# Mutations in a minibinder against the antitoxin HicB

The starting design was a 63-residue minibinder in which a loop joined helix 1 to helix 2. It could not be placed with confidence on its target, the antitoxin HicB from Actinomyces. All structures and effects of mutation were inferred from computational predictions, not measured.

Target sequence: MSTYTVTVTREADAWLAQCDQEPTAHTWAPTLVALRHAIIDAIILAADLPDDAVVDMRLTAGDDLGDDVVRAIELGNRRADLHAAQVALREDTLASVRDLLDAGYSVRDVAGAVGLSPGRVTQIA

Starting design: MRKKTKAEKRQERKILLELSLEFRQAAGGPSLARVIIADNIIKTLPFEEAAAELRRLIAEARQ

Folding the sequences together gives this model.
């Protein structure tokens, strides 16, 4: 679960955001991309984080957003979760391949174990 | 002397954000116009004047 959740609403041509865990972290922007950047800066100030902190946050749809926007926000969150899992899995795979090759297992056995081609295992080494 | 530390300036910004939130709440919830008004006050006035102006707006919104 993300450390910070941000409720998003829309008014006129702008997007409004407020962090649920740090309510003084509230801001607006003309686009959702800009809003993501602005709310991260607000959270850093509100929570006294270092200026270069990587903020673990996700958007949640507030009231009165259209169903299509709500579904898009939810889809974006699901995509971010999948991407993080892919990155972690890739890192684990690289480490396992290298460790097994160092332990003396054959390229073909390592490839079979992790579900890669032997050529790909050789490339990782 | 009366130079503000980095920590004091950061605390002042936090206080102004708290007042801005209070203004938004007193005025009946999120409003783009109110967020812009508060943002302009924070950006253009020294801390004491910005805090005073936000407090006046909060009081007006509550009557």
């Amino acid at each position: 679960m993300s450390t910070y959740t941000v409720t998003v609403t829309r008014e006129a041509d702008a997007w409004l955001a407020q962090c649920d865990q740090e309510p003084t972290a509230h801001t607006w922007a003309p686009t959702l991309v800009a809003l993501r950047h602005a709310i991260i800066d607000a959270i850093i100030l509100a929570a006294d984080l270092p200026d270069d902190a990587v903020v673990d946050m996700r958007l949640t749809a507030g009231d009165d957003l259209g169903d299509d926007v709500v579904r898009a926000i939810e889809l974006g969150n699901r995509r971010a979760d999948l991407h993080a899992a892919q990155v972690a899995l890739r890192e684990d795979t690289l480490a396992s391949v290298r460790d097994l090759l160092d332990a003396g297992y054959s390229v073909r056995d390592v490839a079979g174990a992790v579900g890669l081609s032997p050529g790909r295992v050789t490339q990782i080494a | 002397m009366r130079k503000k530390t980095k920590a004091e300036k950061r605390q002042e910004r936090k206080i102004l954000l708290e007042l801005s939130l209070e203004f938004r709440q007193a005025a009946g919830g999120p409003s783009l116009a109110r967020v812009i008004i508060a943002d302009n006050i924070i950006k253009t006035l020294p801390f004491e004047e910005a805090a005073a102006e936000l407090r006046r707006l909060i009081a007006e919104a509550r009557q």

Each step mutated the best design so far, called the parent, and was compared with it. Mutated positions always refer to the binder.

## Step 1: R to K at position 10, P to L at position 30

R10 in helix 1 became K, and P30 in the loop became L; neither had reliable contacts beforehand. Adding the pair was predicted to make binding no different. The binder's placement remained uncertain, and neither mutation was kept.

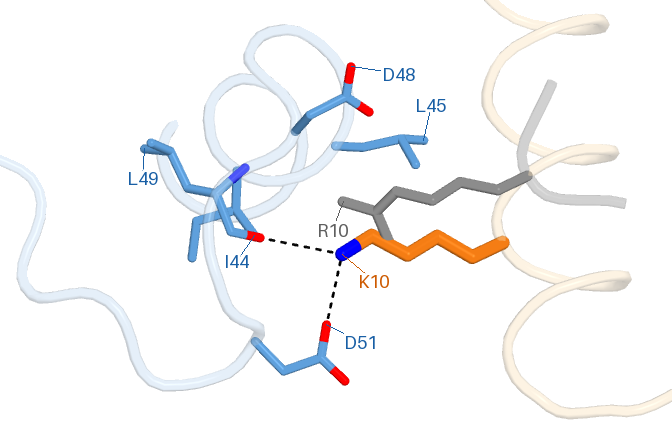
R to K at position 10 near target L45, L49 and D51, with the old side chain gray, the new one orange and target residues blue. Each close-up shows one of several predicted models, with close polar atoms joined by dashes; the description keeps to bonds found in a majority of the models.

## Step 2: R to K at position 10

R10, with no assignable partner, was changed to K alone. Predicted affinity stayed about level. K10 lay against target L45 and hydrogen-bonded to the backbone of target L49, but this exchange of one long cation for another brought no evident advantage, and the parent stood.

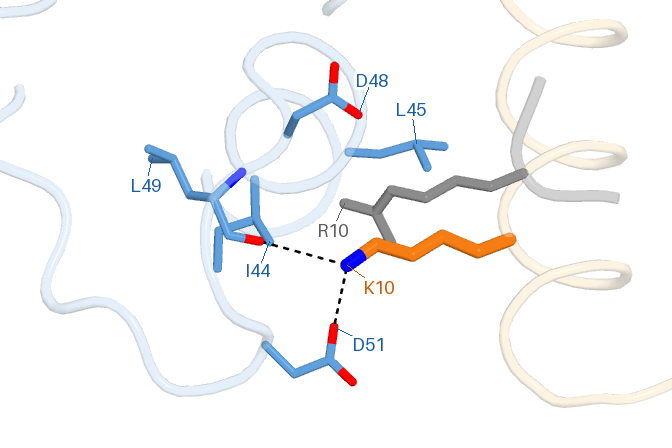
R to K at position 10, beside target L45, L49 and D51.

## Step 3: L to I at position 21

L21 in helix 1, whose contacts were undefined, became its isomer I. Modelled engagement of the target was reduced, and the mutation was dropped. Isoleucine branches close to the backbone and suits helices less well, a possible cause that no dependable structure could confirm.

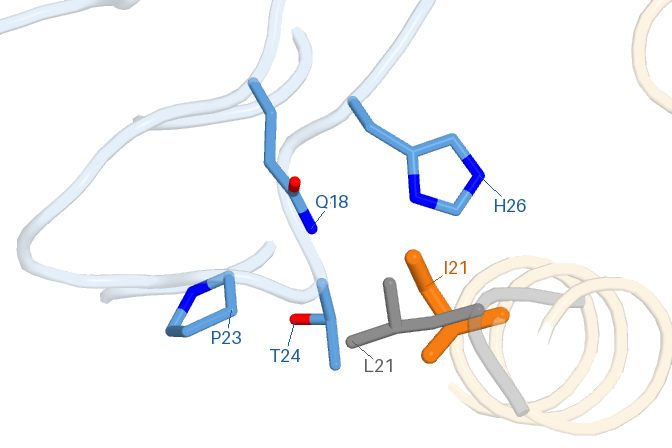
L to I at position 21, with target P23, T24 and H26.

## Step 4: L to H at position 17

L17 in helix 1, also without defined contacts, was replaced by the more polar H. Once this was introduced, the design was expected to bind neither more tightly nor more weakly. It still lacked a settled orientation, so little could be inferred about the site. L17 stayed.

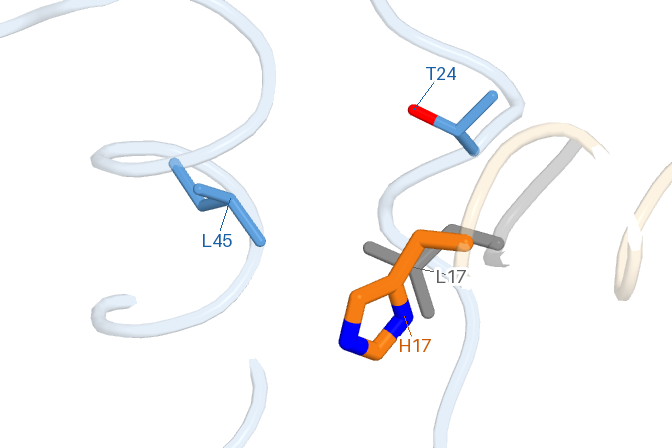
L to H at position 17, near target T24 and L45.

## Step 5: R to Y at position 13

R13 in helix 1, whose partners were unknown, became Y, trading a charge for an aromatic ring. Predicted binding held. No trustworthy contacts emerged to interpret, and the starting design remained the parent.

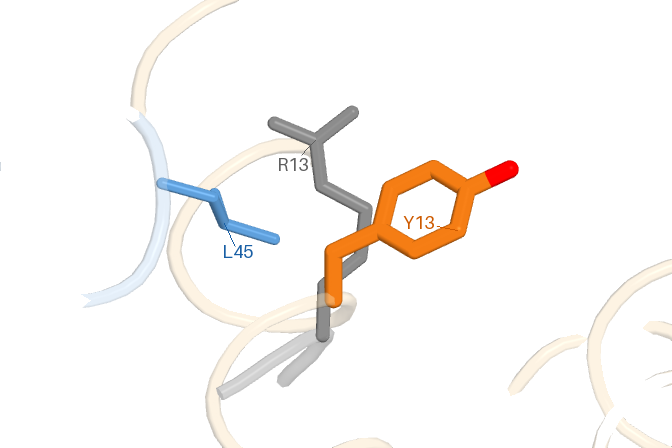
R to Y at position 13, beside target L45.

## Step 6: L to Y at position 21

L21, still without assigned contacts, was changed to Y. Adding tyrosine was predicted to make binding tighter. The binder now took up a defined position, with Y21 resting on P23 and T24 in a target loop. Aromatic rings often stack well on proline, which may explain the gain. The mutation was carried forward.

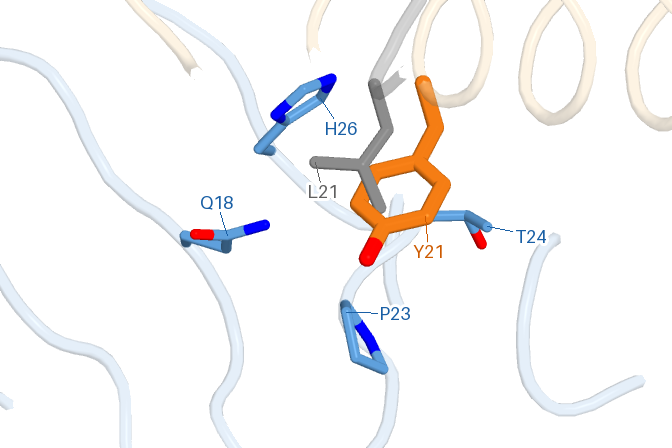
L to Y at position 21, with target P23, T24 and H26.

## Step 7: K to V at position 14

K14 in helix 1 became V. The lysine had packed against target L45, hydrogen-bonded to the backbone of target A46 and formed a salt bridge with target D48. Computed affinity went down. V14 retained only the L45 contact, and although binder R10 picked up a salt bridge to D48, this apparently did not replace the lysine's polar interactions. K14 was retained.

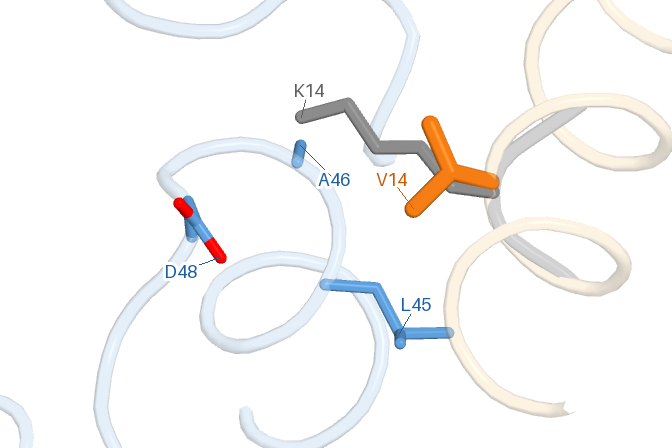
K to V at position 14, near target L45, A46 and D48.

## Step 8: R to I at position 10, E to Y at position 18

In helix 1, R10 became I and E18 became Y. On the target, the arginine had hydrogen-bonded to the I44 and L49 backbones, leaned on L45 and paired with D51, while the glutamate had grazed T24. Predicted engagement fell below the parent's, and the binder could no longer be placed reliably. Either the lost polar contacts or the added bulk could have been responsible. Both mutations were discarded.

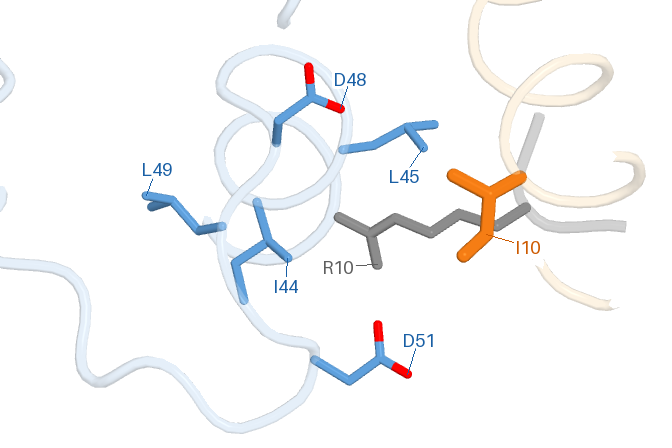
R to I at position 10, with target I44, L45, L49 and D51.

## Step 9: Y to Q at position 21, D to L at position 39

Y21, which covered target P23 and T24, became Q, and D39 in helix 2, which only brushed target W28, became L. With both introduced, the design was modelled as a weaker binder, and its orientation became uncertain. Removal of the ring was a plausible cause, but the two effects could not be separated. The parent was unchanged.

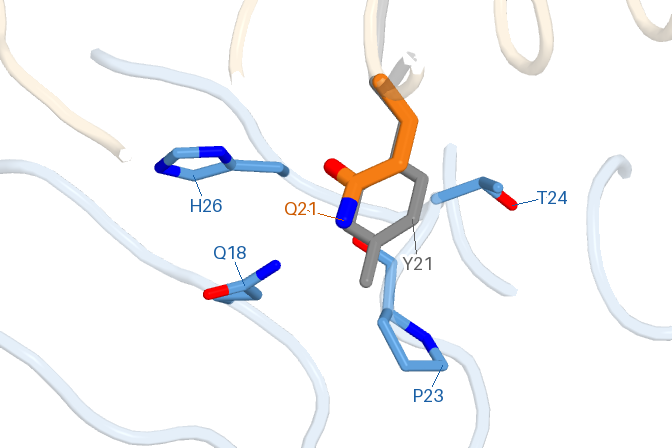
Y to Q at position 21, near target P23 and T24.

## Step 10: R to K at position 10, P to F at position 30

R10 became K and P30 became F. The arginine had engaged target I44, L45, L49 and D51, whereas the proline had scarcely reached target H26. Predicted binding improved.

K10 preserved the arginine's interactions except the hydrogen bond to I44. F30 settled on L16 in a target strand, and binder L17 gained contact with target A42. The neutral results of steps 1 and 2 suggested that the aromatic ring mattered, but they came from a different parent and did not isolate it. Both mutations were carried forward.

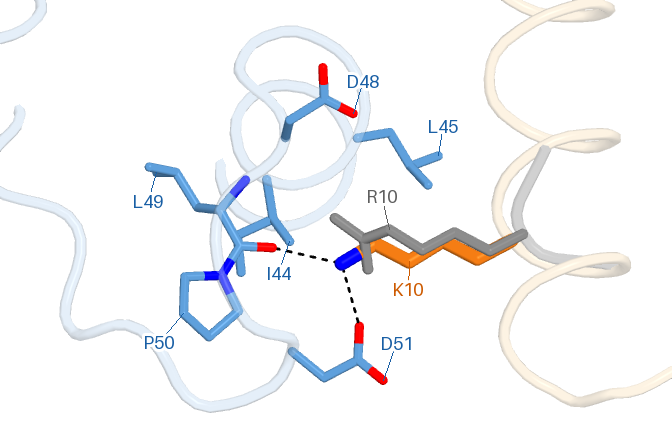
R to K at position 10, with target I44, L45, L49 and D51.

## Step 11: L to V at position 17

L17, which sat against target T24 and A42, was shortened to V. This mutation was predicted to make binding far weaker, and no reliable arrangement of the complex remained. Valine probably lacked the reach to span the target's loop and helix, and it is also a poorer helix former. L17 was kept.

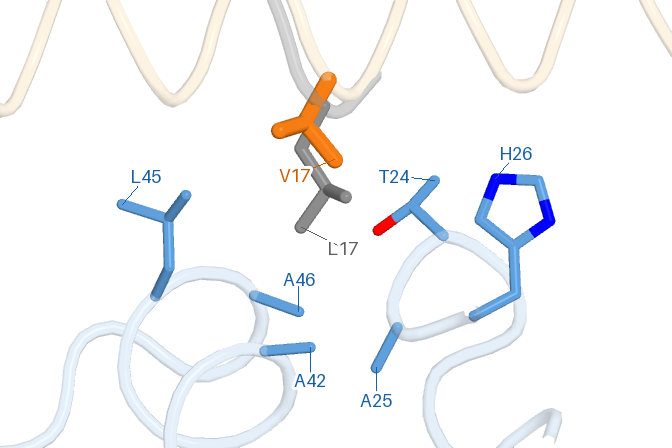
L to V at position 17, among target T24, H26, A42 and L45.

## Step 12: L to Y at position 32, D to R at position 39

In helix 2, L32 became Y and D39 became R. The leucine had nestled among target E11, A14, L16 and W28, with a backbone hydrogen bond to E11; the aspartate had lightly touched W28. Computed affinity dropped sharply.

Y32 kept the backbone bond and its contacts with target E11 and A14, but left L16 and W28 for target A12 and a hydrogen bond to D13. R39 lay on target W28, and binder K14 stopped packing against target D48. Tyrosine may have fitted the leucine's hydrophobic site poorly, although R39 could also have contributed. Neither was kept.

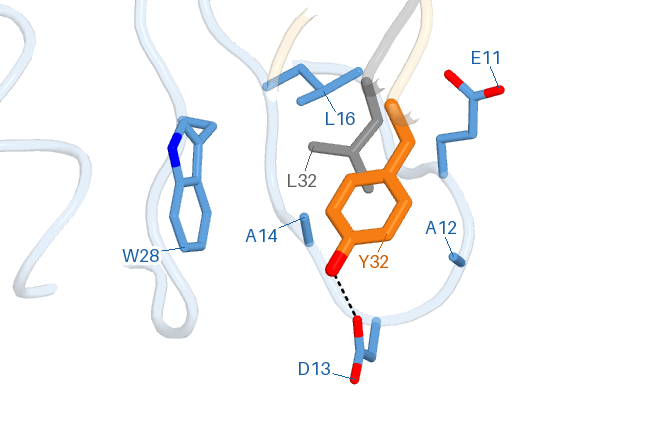
L to Y at position 32, among target E11, D13, A14, L16 and W28.

## Step 13: Y to E at position 21

Y21, the partner of target P23 and T24, was changed to E. Modelled engagement was greatly reduced, and the binder lost its defined position. A charged, flexible side chain presumably could not replace a flat ring against proline, in keeping with the other variants here. Y21 stayed.

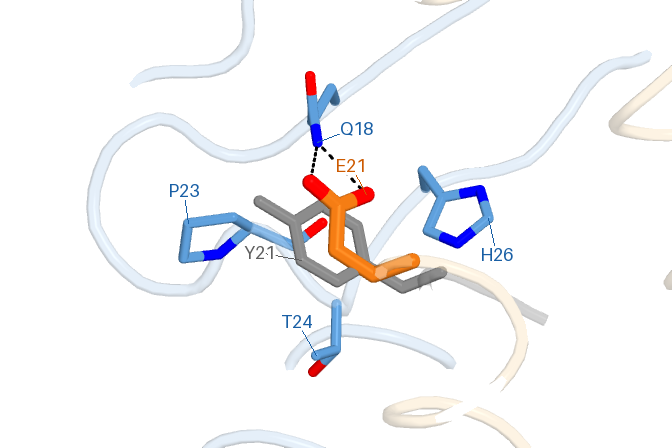
Y to E at position 21, beside target P23 and T24.

## Step 14: E to S at position 18, S to H at position 31

E18, which in this parent packed against target T24, became S, and loop residue S31, at the fringe of target E11, became H. Once both were introduced, the design was expected to bind more weakly. S18 hardly reached T24, H31 only skimmed target E11 and L16, and binder K14 lost its packing on target D48. The pair seemed to give up close contacts for marginal ones and was dropped.

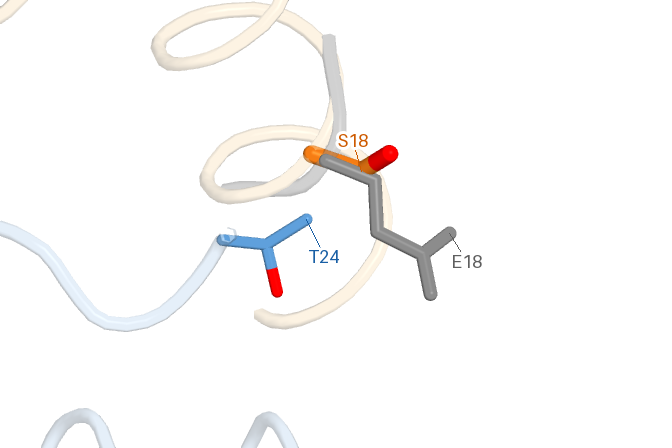
E to S at position 18, beside target T24.

## Step 15: R to N at position 24

R24 in helix 1, which lay against target H26 and hydrogen-bonded to it, became N. Predicted binding improved greatly. N24 itself made only glancing contact, but binder L17, F30 and V35 all gained packing on H26. The long arginine had perhaps kept these hydrophobic residues from the histidine, so that a contact that looked useful carried a larger cost. The mutation was carried forward.

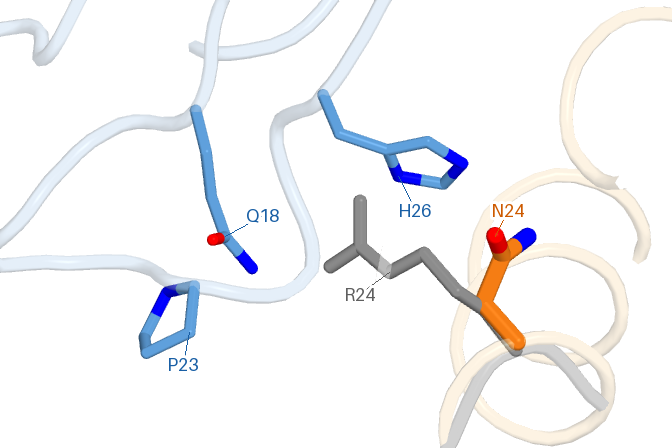
R to N at position 24, with target Q18, P23 and H26.

## Step 16: I to Q at position 36

I36 in helix 2, which rested on target W28, became Q. Adding glutamine was predicted to leave binding much the same. Q36 also lay against the tryptophan, suggesting that its methylene groups supplied enough packing surface. The parent was retained.

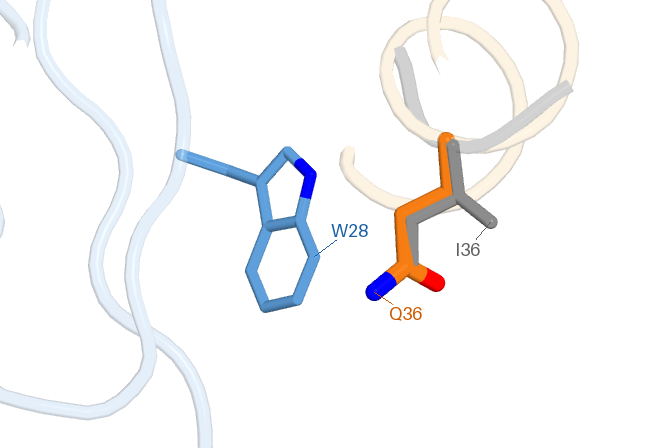
I to Q at position 36, beside target W28.

## Step 17: D to E at position 39

D39, now hydrogen-bonded to target W28, was lengthened to E. Computed affinity was essentially flat. E39 kept the bond and added packing on the ring, a gain perhaps offset by its greater flexibility. It was not adopted.

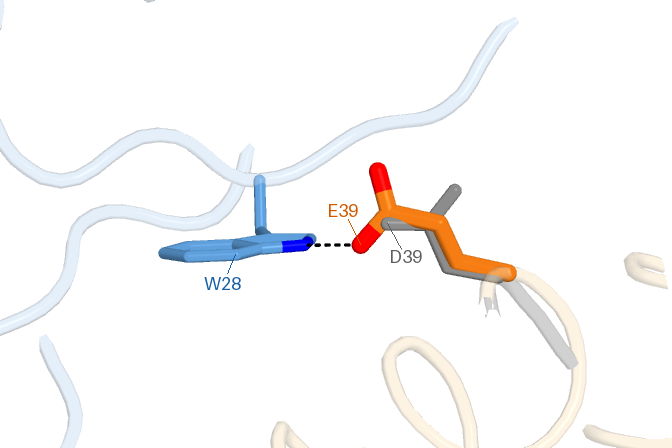
D to E at position 39, near target W28.

## Step 18: D to A at position 39

D39 was trimmed to A, removing the carboxylate that bonded to target W28. Predicted engagement was comparable to the parent's. A39 made little contact with the tryptophan, implying that the hydrogen bond had been worth little, possibly because water could serve as well. D39 remained.

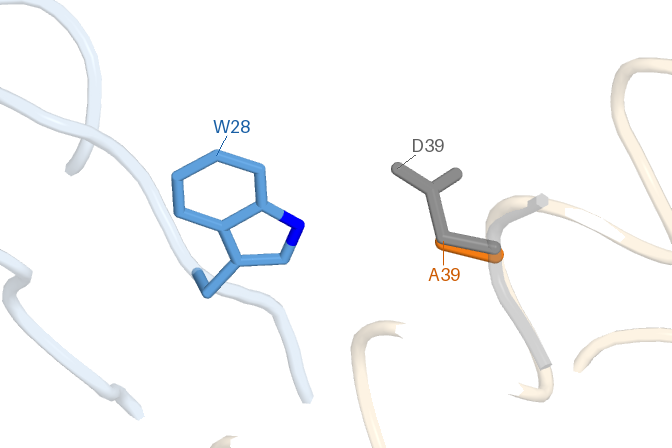
D to A at position 39, near target W28.

## Step 19: K to F at position 10

K10 became F. The lysine had touched target L45, hydrogen-bonded to the target L49 backbone and formed a salt bridge with target D51. With phenylalanine introduced, the design was modelled as neither a tighter nor a weaker binder. F10 packed against target I44, L45 and D48, while binder V35 lost its packing on target H26. Broader packing at position 10 apparently balanced the lost interactions, and the parent stood.

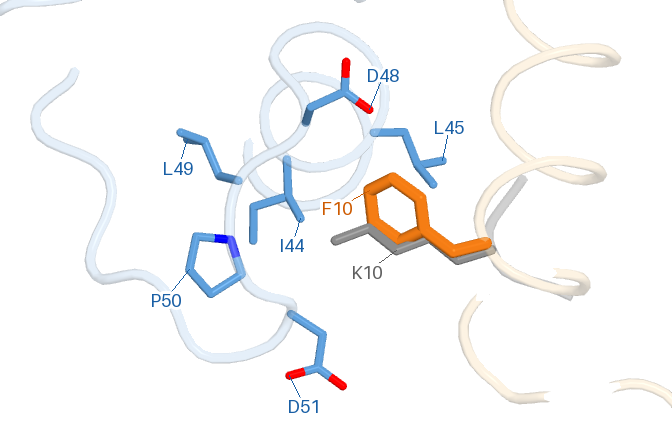
K to F at position 10, with target I44, L45, D48, L49 and D51.

## The final design and the target's preferences

The best design came from step 15 and was predicted to bind far better than the start, with a confidently modelled interface. It carried R to K at position 10, L to Y at position 21, R to N at position 24 and P to F at position 30.

Final design: MRKKTKAEKKQERKILLELSYEFNQAAGGFSLARVIIADNIIKTLPFEEAAAELRRLIAEARQ

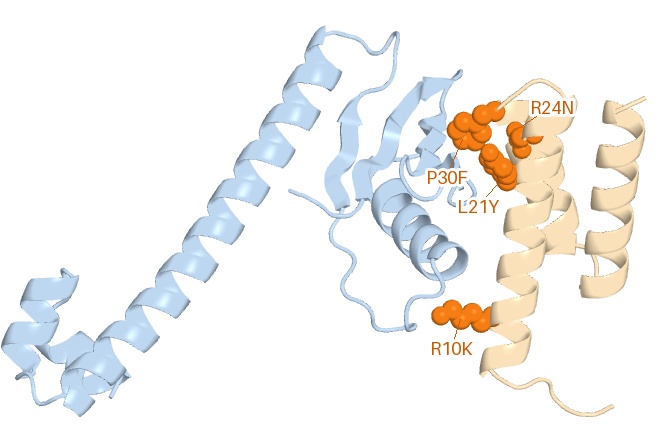
The whole final complex, with the target pale blue, the binder pale orange and side chains that differ from the start as orange spheres.

The predictions favored hydrophobic and aromatic packing around target H26. In helix 1, this meant a ring at position 21 over target P23 and T24, and a side chain with leucine's reach at position 17 against target T24, H26, A42 and L45. Binder S20 hydrogen-bonded to H26, and the shorter, neutral N was strongly preferred to R at position 24. In the loop, F30 covered target L16, A17, Q18 and H26. In helix 2, L32 filled the site beside target L16 and W28, and V35 spanned target H26 and W28.

Near target L45, which binder R13 also touched, the predictions favored a long cation at position 14 to pair with target D48. Other sites were more permissive: K or F served at position 10, I or Q at position 36, and D, E or A at position 39.

The predictions argued against V at positions 14 and 17 and against I or E at position 21. They also disfavored the binder pairs I10 with Y18, Q21 with L39, Y32 with R39, and S18 with H31, although none of those losses could be assigned to a single mutation.